Designing a nanobody against a DUF4268 domain

How can a binder hold a surface where charged side chains, hydrophobic groups and exposed backbone lie side by side? Charges and backbone groups must give up water to enter an interface, and nonpolar surfaces must meet a matching shape. This is the problem posed by a site of helices, loops and a short stretch of strand on the DUF4268 domain-containing protein from Peptoniphilus gorbachii.

The target sequence, which may be one domain of the protein, is: MRSVKVSMTLNKSSKEENKYAFDYLYRNKESIENNLGYKLFCNRLDDKKVSTIDVAIENINSRDKSNWEKIAKFHAEMSDAFYKEFVPRLREFQDK

The starting binder is a nanobody of 112 residues: EVQLVESGGGLVQAGGSLRLSCVASGIPLGLFTMAWYRQPPGNERDWVATINIFGGLYADSVKGRFTVSRDNAKNTLYLQMNSLEPEDTATYYCWDRRRDIWGQGTLVTVSS

Structure prediction before any mutation:
């Protein structure tokens, strides 16, 4: 079984800063999922400095050329969505 | 100019059905993410359903009763609403995520 994944990594110099930012974004998890139509896999990773937020599409083979248009559009949409869903919320966080 | 225009709302008895349409002009809908939201009278806007490249996602309150779909030849997003309940009474809006554009809304009233 194959999948396609896009990840955002919260990797500021401070672990405490990364976890605070993660918790802020996590409060908006459902709203972001509703806007995108994709489930977010939010990994706080308490034992590590970084935290990650992933979107994954299951049961899609990236080596199958018939899927390439959908996969390309998925990456383009996620790139736009990360900019529109996460960056404004991170800016609000930083301003506080 | 990109515009979204909803239609198909009206008065319906509980248990009935309606199909809402959202016609886009100025840009093809394609496979881009679109959503339906609703605002019940005197309440906040609630998410209803989203369609993306791989399918639809639904609020728990409408799952199994509502179906979102689109027809790219007609540049139209649809919301098929079955087994309507009085709690479904609201103004329904379509939303283009990438452009952050909303339609004007169409009123659905479900009477008991």
């Amino acid at each position: 079984m194959r999948s396609v994944k896009v990840s955002m990594t919260l990797n500021k110099s401070s672990k405490e800063e990364n976890k605070y930012a993660f918790d802020y974004l996590y409060r908006n998890k459902e709203s972001i999922e509703n806007n995108l139509g994709y489930k977010l896999f939010c990994n706080r990773l308490d034992d590590k400095k970084v935290s990650t937020i992933d979107v994954a599409i299951e049961n899609i083979n990236s080596r199958d050329k018939s899927n390439w248009e959908k996969i390309a559009k998925f990456h383009a949409e996620m790139s736009d969505a990360f900019y529109k869903e996460f960056v404004p919320r991170l800016r609000e966080f930083q301003d506080k | 100019e990109v515009q979204l225009v909803e239609s198909g709302g009206g008065l319906v008895q509980a248990g009935g059905s309606l199909r809402l349409s959202c016609v886009a002009s100025g840009i093809p809908l394609g496979l881009f993410t679109m959503a339906w939201y609703r605002q019940p009278p005197g309440n906040e806007r609630d998410w209803v359903a989203t369609i993306n490249i791989f399918g639809g996602l639904y609020a728990d309150s409408v799952k199994g009763r509502f179906t979102v779909s689109r027809d790219n030849a007609k540049n139209t997003l649809y919301l098929q609403m079955n087994s309507l309940e009085p709690e479904d009474t609201a103004t329904y809006y379509c939303w283009d995520r990438r452009r952050d554009i909303w339609g004007q809304g169409t009123l659905v009233t479900v009477s008991s």

All structures and binding outcomes here are computer predictions, and none has been measured. Residues are numbered sequentially along each chain, without an antibody numbering scheme. Each variant is built on the best design so far, called the reference, and compared with it.

We begin in the binder's CDR3 with R98Y. Arg98 uses its backbone to hydrogen-bond to the target's Lys84. Computed binding is about the same, and the starting design stays the reference. Tyr98 keeps the bond and adds a contact with the target's Asp80. A backbone interaction can survive a change of side chain, which probably explains the tolerance.

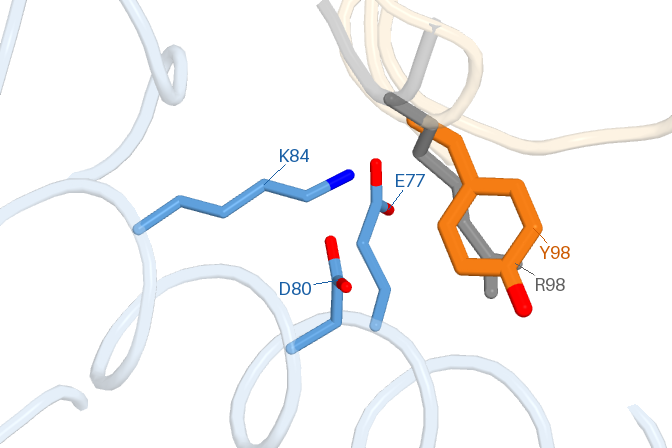
R98Y near the target's Glu77, Asp80 and Lys84, with the old side chain in gray, the new one in orange and target residues in blue. Here and below, any dashes link polar atoms that lie close in one sampled model; only those that persist from model to model count as bonds in the text.

I53W changes a CDR2 isoleucine that rests against the target's Lys70, Lys73 and Phe74. The modelled interface deteriorates sharply, and the variant is dropped. No reliable binding arrangement emerges, so there are no new contacts to inspect. The likely difficulty is that an indole ring is too large for the space against this helix.

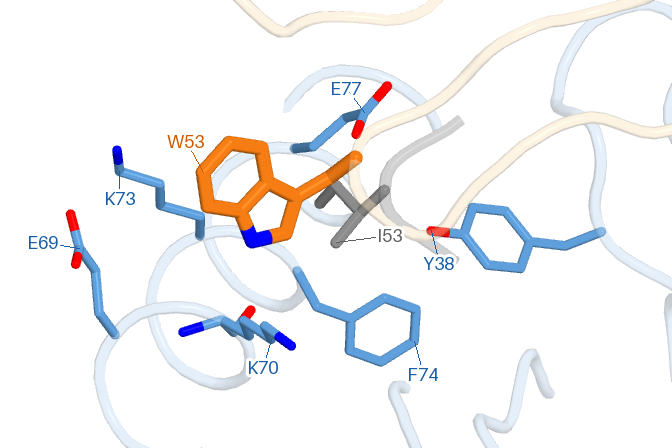
I53W with the target's Lys70, Lys73 and Phe74.

Also in CDR2, Thr50 hydrogen-bonds to the backbone of the target's Asn34 and lies against Gly37. The substitution T50Q is predicted to weaken binding greatly and is not kept. The model cannot place this variant with any certainty. Glutamine can also form hydrogen bonds, but it is probably too long for so close an approach to the target's main chain.

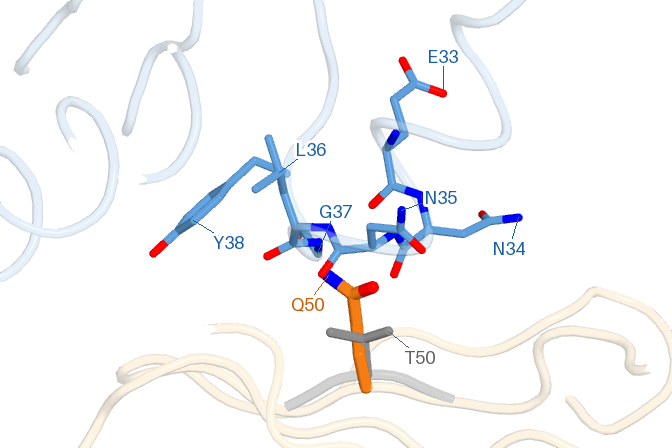
T50Q laid onto the reference pose, beside the target's Asn34, Leu36 and Gly37.

R97Q alters a CDR3 arginine that forms salt bridges with the target's Glu77 and Asp80 and touches Leu36 and Ala81. Predicted affinity decreases steeply, leaving the reference unchanged. Again no dependable pose is found. A shorter, neutral amide cannot form salt bridges, so the loss of charge pairing is a plausible cause.

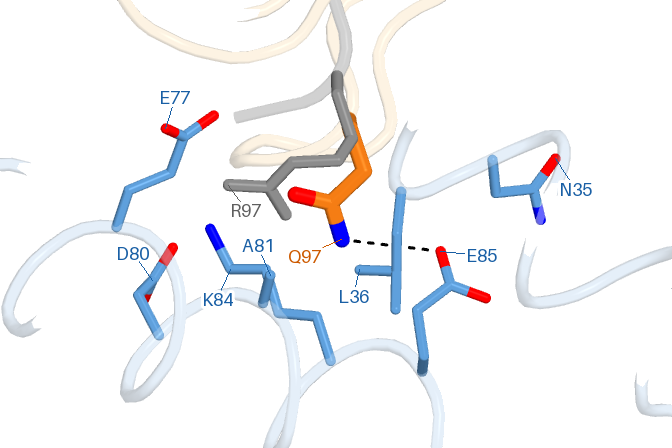
R97Q with the target's Leu36, Glu77, Asp80 and Ala81.

The next variant combines F54L and W95Q. Phe54, in CDR2, sits in a largely hydrophobic pocket formed by the target's Tyr38, Ile57, Ile60, Lys70 and Phe74, while Trp95, in CDR3, lies against the target's Asn35. Computed binding goes down a long way, and neither substitution is retained. The complex has no trustworthy geometry. Losing either aromatic ring could be responsible, and the pair does not tell us which.

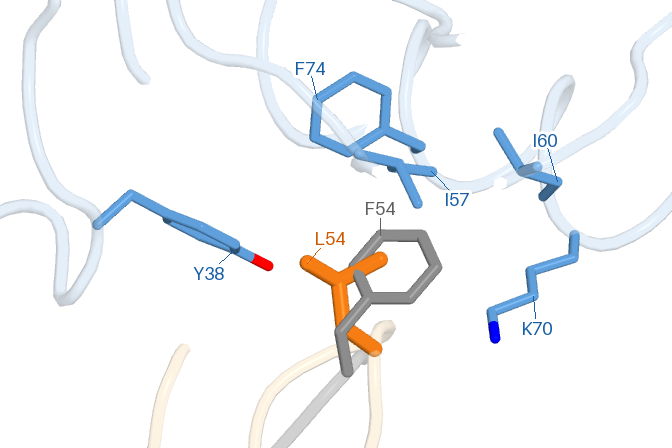
F54L among the target's Tyr38, Ile57, Ile60, Lys70 and Phe74.

T50Q now appears together with N52M. Thr50 bonds to the backbone of the target's Asn34, and its CDR2 neighbour Asn52 bonds to the backbone of Leu36 and Gly37 while touching Tyr38. The pair is expected to reduce affinity severely and is set aside. Its placement is unresolved. Methionine cannot reproduce the amide's hydrogen bonds, but T50Q alone already causes a large loss, so the effect of N52M is unknown.

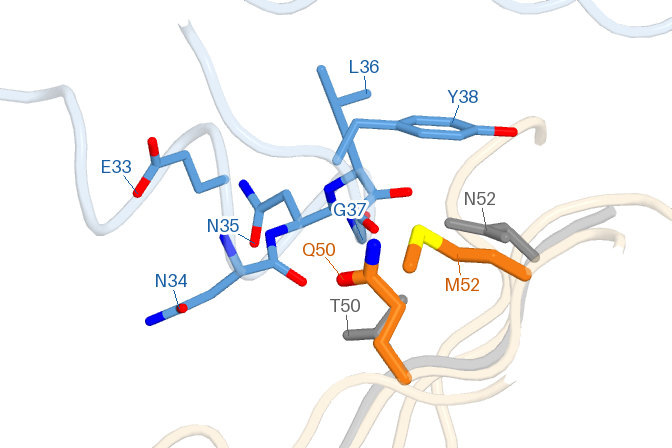
T50Q and N52M laid onto the reference pose, along the target's Glu33 to Tyr38.

L57K replaces a CDR2 leucine that touches the target's Gly37. The modelled interface improves, and this variant becomes the reference. Lys57 keeps that contact, reaches the target's Glu33 and hydrogen-bonds to Asn34, although the binder's Arg97 loses touch with Ala81. A long chain ending in an amine seems better suited than leucine to this polar, acidic edge.

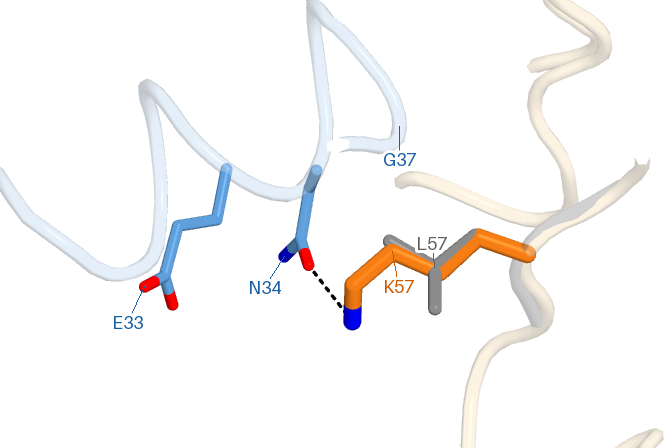
L57K beside the target's Glu33, Asn34 and Gly37.

In CDR1, L31D and F32W are made together. Leu31 leans on the target's Lys73, and Phe32 on Lys73 and Glu77. Predicted affinity increases, and both substitutions join Lys57 in the reference. Asp31 forms a salt bridge with Lys73, Trp32 keeps the same partners as the phenylalanine, and the binder's Ile53 loses contact with Phe74. The new charge pair is an attractive explanation, but the larger ring may also contribute.

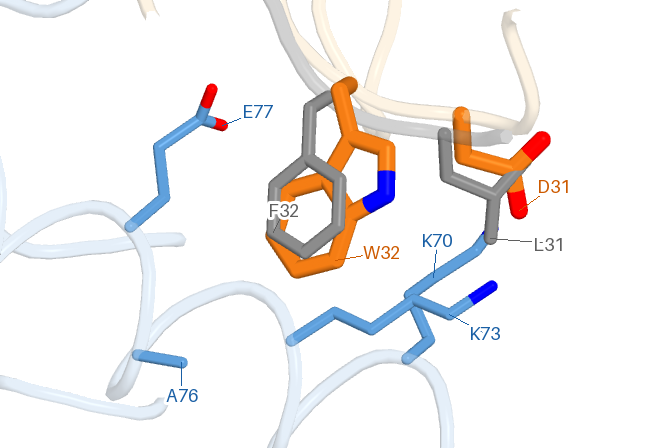
L31D and F32W with the target's Lys70, Lys73, Ala76 and Glu77.

G55S adds a side chain at a CDR2 position with no persistent target contact. Computed binding goes up, so Ser55 is carried forward. The serine only grazes the target's Gly37, while the binder's Ile53 regains its contact with Phe74. So little direct contact hardly explains the gain. Replacing a flexible glycine may help settle the loop.

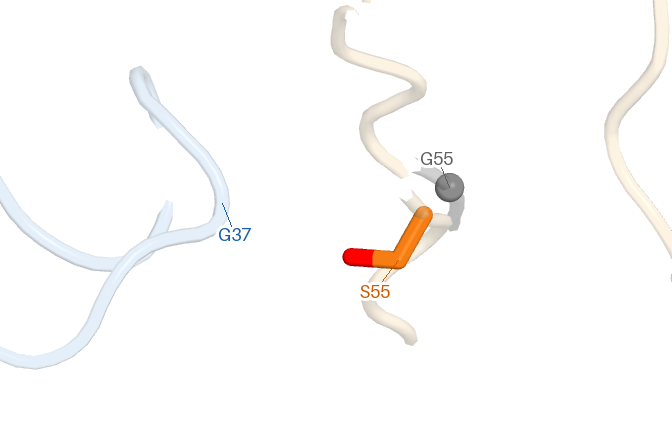
G55S near the target's Gly37.

The adjacent Gly56 likewise makes no lasting contact with the target. With G56T, predicted affinity is essentially unchanged, and the reference keeps its glycine. Thr56 also stays clear of the target, so it presumably has little to add or disturb.

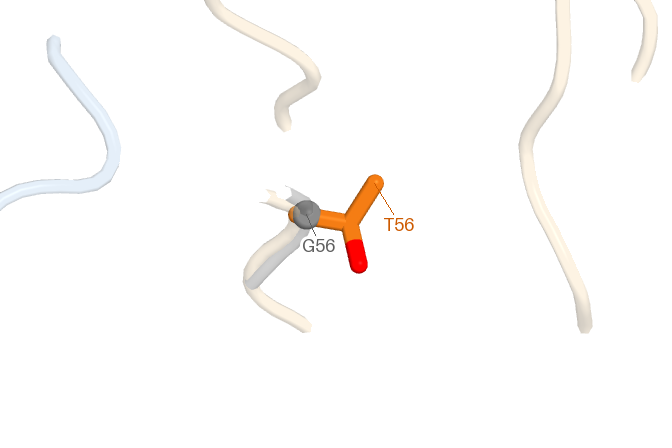
G56T, with no target residue close enough to be drawn.

D31A and R97L together change the binder's Asp31, which pairs with the target's Lys73, and Arg97, which pairs with Glu77 and Asp80 while lying near the like charge of Lys84. The modelled interface deteriorates greatly, and the variant is discarded. Ala31 just brushes Lys73, Leu97 rests against Leu36 and Glu77, and the binder's Thr50 loses a contact it has with Leu36 in the reference. The binder's Arg98 picks up a salt bridge to Asp80, but this apparently cannot replace the lost charge pairs.

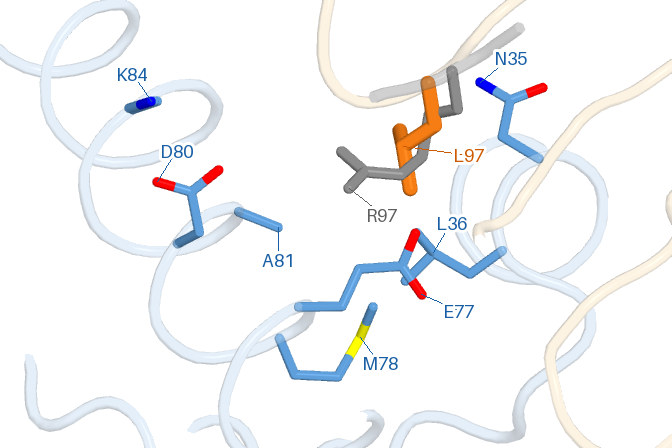
R97L with the target's Leu36, Glu77, Asp80 and Lys84.

I53V shortens the side chain that meets the target's Lys70, Lys73 and Phe74. Computed binding holds about level, and Ile53 stays. Val53 touches the lysines but not Phe74, while the binder's Phe54 gains contact with Ile71. Together with I53W, this suggests a space that tolerates a little less bulk but not much more.

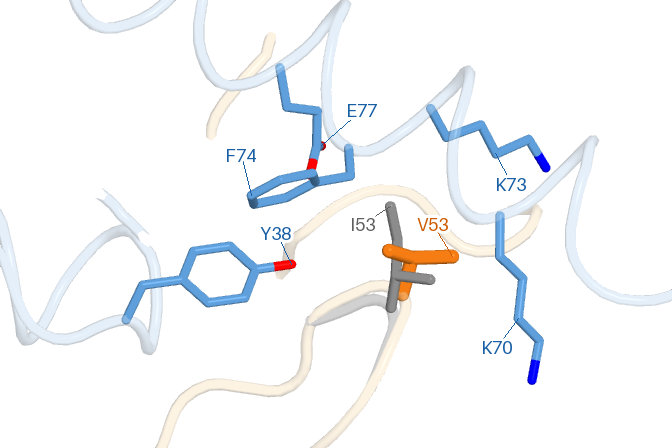
I53V with the target's Lys70, Lys73 and Phe74.

R97L is then made alone, at the arginine bridging the target's Glu77 and Asp80. It is predicted to weaken binding and is not adopted. Leu97 contacts Leu36 and Glu77, and the binder's Thr50 again loses Leu36. As with glutamine, the missing positive charge is the likely cause, though leucine's nonpolar contacts may soften the loss. The drop is smaller than when D31A is included, which suggests that Asp31 makes its own contribution.

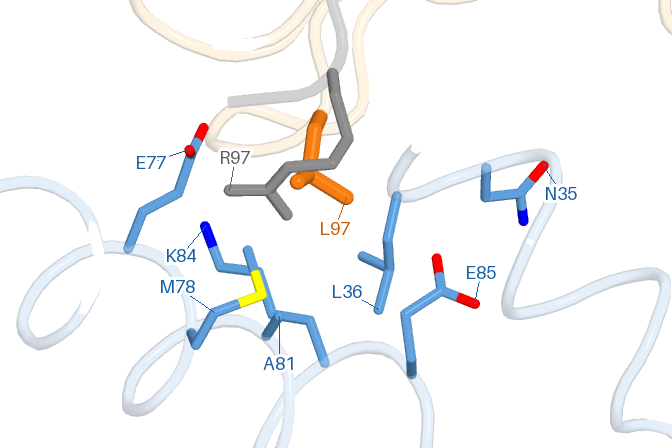
R97L with the target's Leu36, Glu77, Ala81 and Lys84.

S55Y puts a ring in place of the serine that skims the target's Gly37. The modelled interface neither improves nor deteriorates appreciably, so Ser55 remains. Tyr55 reaches the target's Tyr38 and Ile57, yet the added contact brings no clear benefit. This fits the idea that having a side chain here matters more than what it touches.

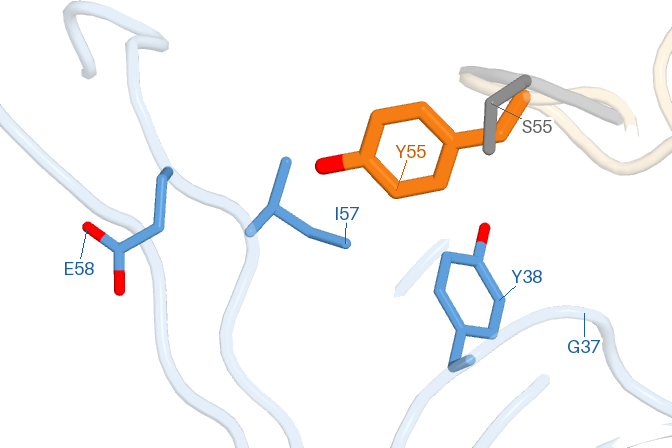
S55Y beside the target's Gly37, Tyr38, Ile57 and Glu58.

Back in CDR1, D31W is paired with T33R. Asp31 bridges to the target's Lys73, while Thr33 touches Leu36 and hydrogen-bonds to Glu77 through both side chain and backbone. Predicted affinity decreases greatly, and the reference stands. Trp31 spreads over Lys73, Ala76 and Glu77. Arg33 keeps Leu36 and the backbone bond, touches Ala81 and forms a salt bridge with Asp80. The binder's Trp32 shifts from Lys73 toward Ala76 and Asp80, and Thr50 and Ile53 lose Leu36 and Phe74, respectively. The added bulk may disturb the fit, and the original salt bridge and hydroxyl bond are gone, but the two effects cannot be separated.

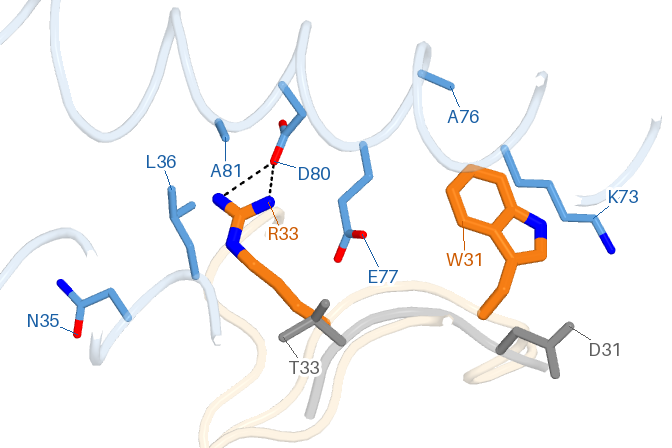
D31W and T33R with the target's Leu36, Lys73, Ala76, Glu77 and Asp80.

F54W enlarges the ring held among the target's Tyr38, Ile57, Ile60, Lys70 and Phe74. No real change in affinity is expected, and Phe54 is retained. Trp54 keeps all these partners and also reaches Ile71. The pocket seems to accept either aromatic ring without rewarding the larger one.

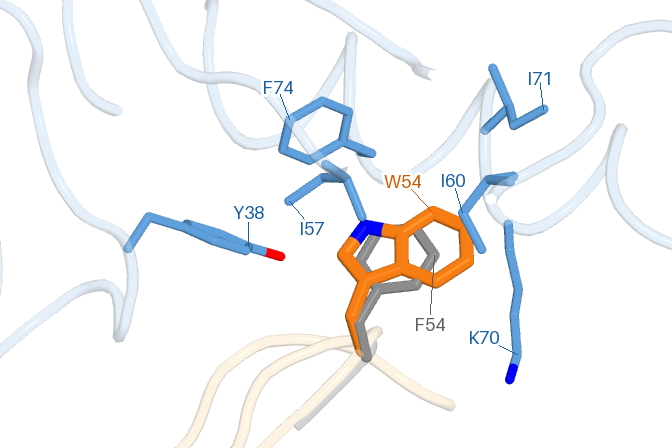
F54W among the target's Tyr38, Ile57, Ile60, Lys70, Ile71 and Phe74.

N52D exchanges an amide for a carboxylate where the binder hydrogen-bonds to the backbone of the target's Leu36 and Gly37 and touches Tyr38. Computed binding goes down sharply, so Asn52 stays. Asp52 bonds to Tyr38 instead, and the whole binder shifts. Its framework residues Tyr37, Arg45 and Trp47 make new hydrogen bonds to the target's Asn34, but Tyr37 loses Asn35, and Thr33 loses Leu36 and its backbone bond to Glu77. Aspartate has nearly the shape of asparagine, yet its side chain cannot donate hydrogen bonds to backbone carbonyls, which probably explains the disruption.

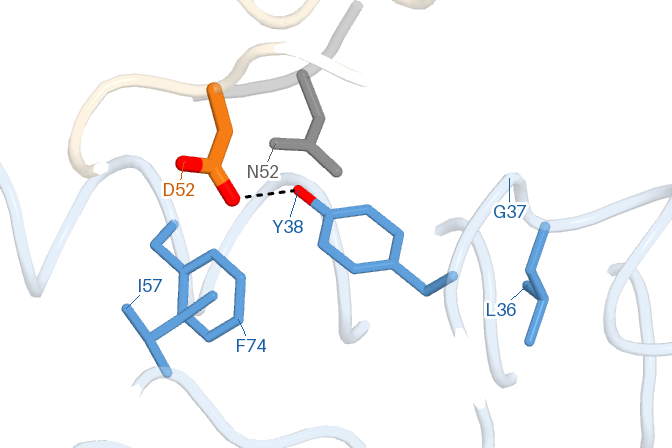
N52D with the target's Leu36, Gly37 and Tyr38.

P28L is combined with I53V. Pro28, in CDR1, has no stable target contact, and Ile53 meets the target's Lys70, Lys73 and Phe74. Predicted affinity stays much the same, and neither substitution is taken up. Leu28 remains off the interface, and Val53 here touches only Lys70. Since I53V alone is also neutral, P28L appears to matter little.

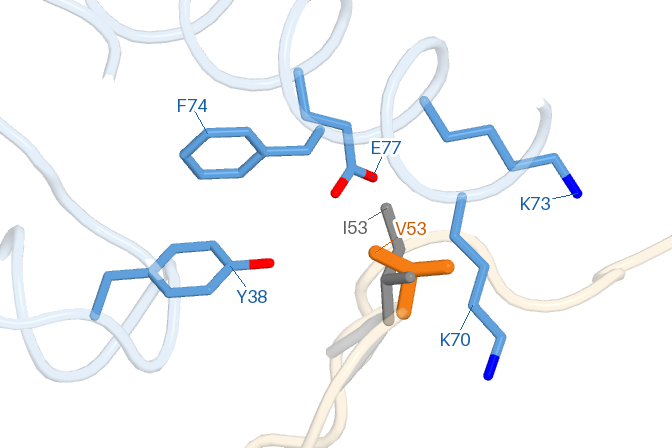
I53V near the target's Tyr38, Lys70, Lys73 and Phe74.

T50W and F54I change the threonine set against the target's Asn34, Leu36 and Gly37 and the phenylalanine in the hydrophobic pocket. The pair is predicted to weaken binding drastically and is not kept. The model finds no convincing way to dock it. Tryptophan may crowd the target's backbone, as glutamine appears to, and isoleucine may fill the pocket poorly. Either could account for the result.

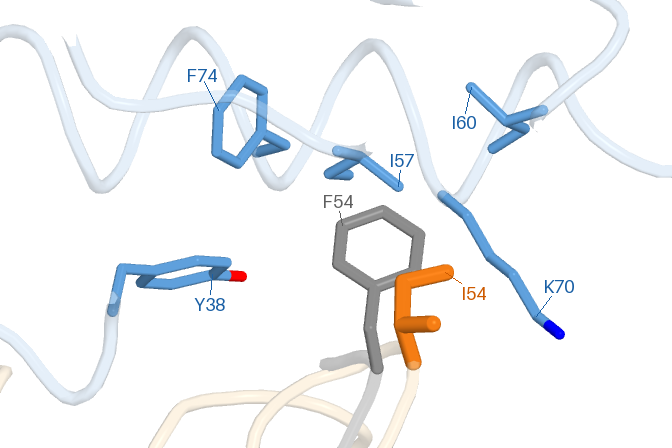
F54I among the target's Tyr38, Ile57, Ile60, Lys70 and Phe74.

The best design overall therefore carries L31D, F32W, G55S and L57K. Its computed binding is far stronger than that of the starting nanobody, and its interface is modelled with confidence.

Its sequence is: EVQLVESGGGLVQAGGSLRLSCVASGIPLGDWTMAWYRQPPGNERDWVATINIFSGKYADSVKGRFTVSRDNAKNTLYLQMNSLEPEDTATYYCWDRRRDIWGQGTLVTVSS

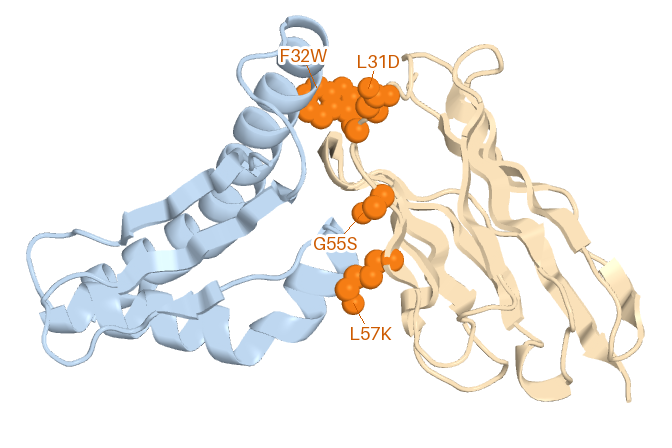
The final complex, with the target in pale blue, the binder in pale orange and the side chains that differ from the start as orange spheres.

What does this target want from a binder? Along its backbone from Asn34 to Gly37, the predictions favor compact hydrogen-bond donors, the binder's Thr50 and Asn52. Across its charged helix, they favor complementary charges: Arg97 facing the target's Glu77 and Asp80, and probably Asp31 facing Lys73. They also favor Lys57 at the polar edge by the target's Glu33 and Asn34, and serine or tyrosine over glycine at binder position 55.

The pocket around the target's Tyr38 and Phe74 accepts phenylalanine or tryptophan at binder position 54, with a modest branched side chain beside it at 53. An aromatic at 54 is the safer choice, although the aliphatic replacements appear only alongside other substitutions. The binder's Trp32, Thr33, Tyr37, Trp47, Trp95 and the backbone of Arg98 complete the modelled interface, though their separate contributions are not established.

The predictions argue against longer side chains at binder position 50, a carboxylate at 52, a large ring at 53 and a neutral residue at 97. Extra contact alone, as at positions 54, 55 and 98, brings no clear computed gain, so preserving the backbone hydrogen bonds and matching the charges come first.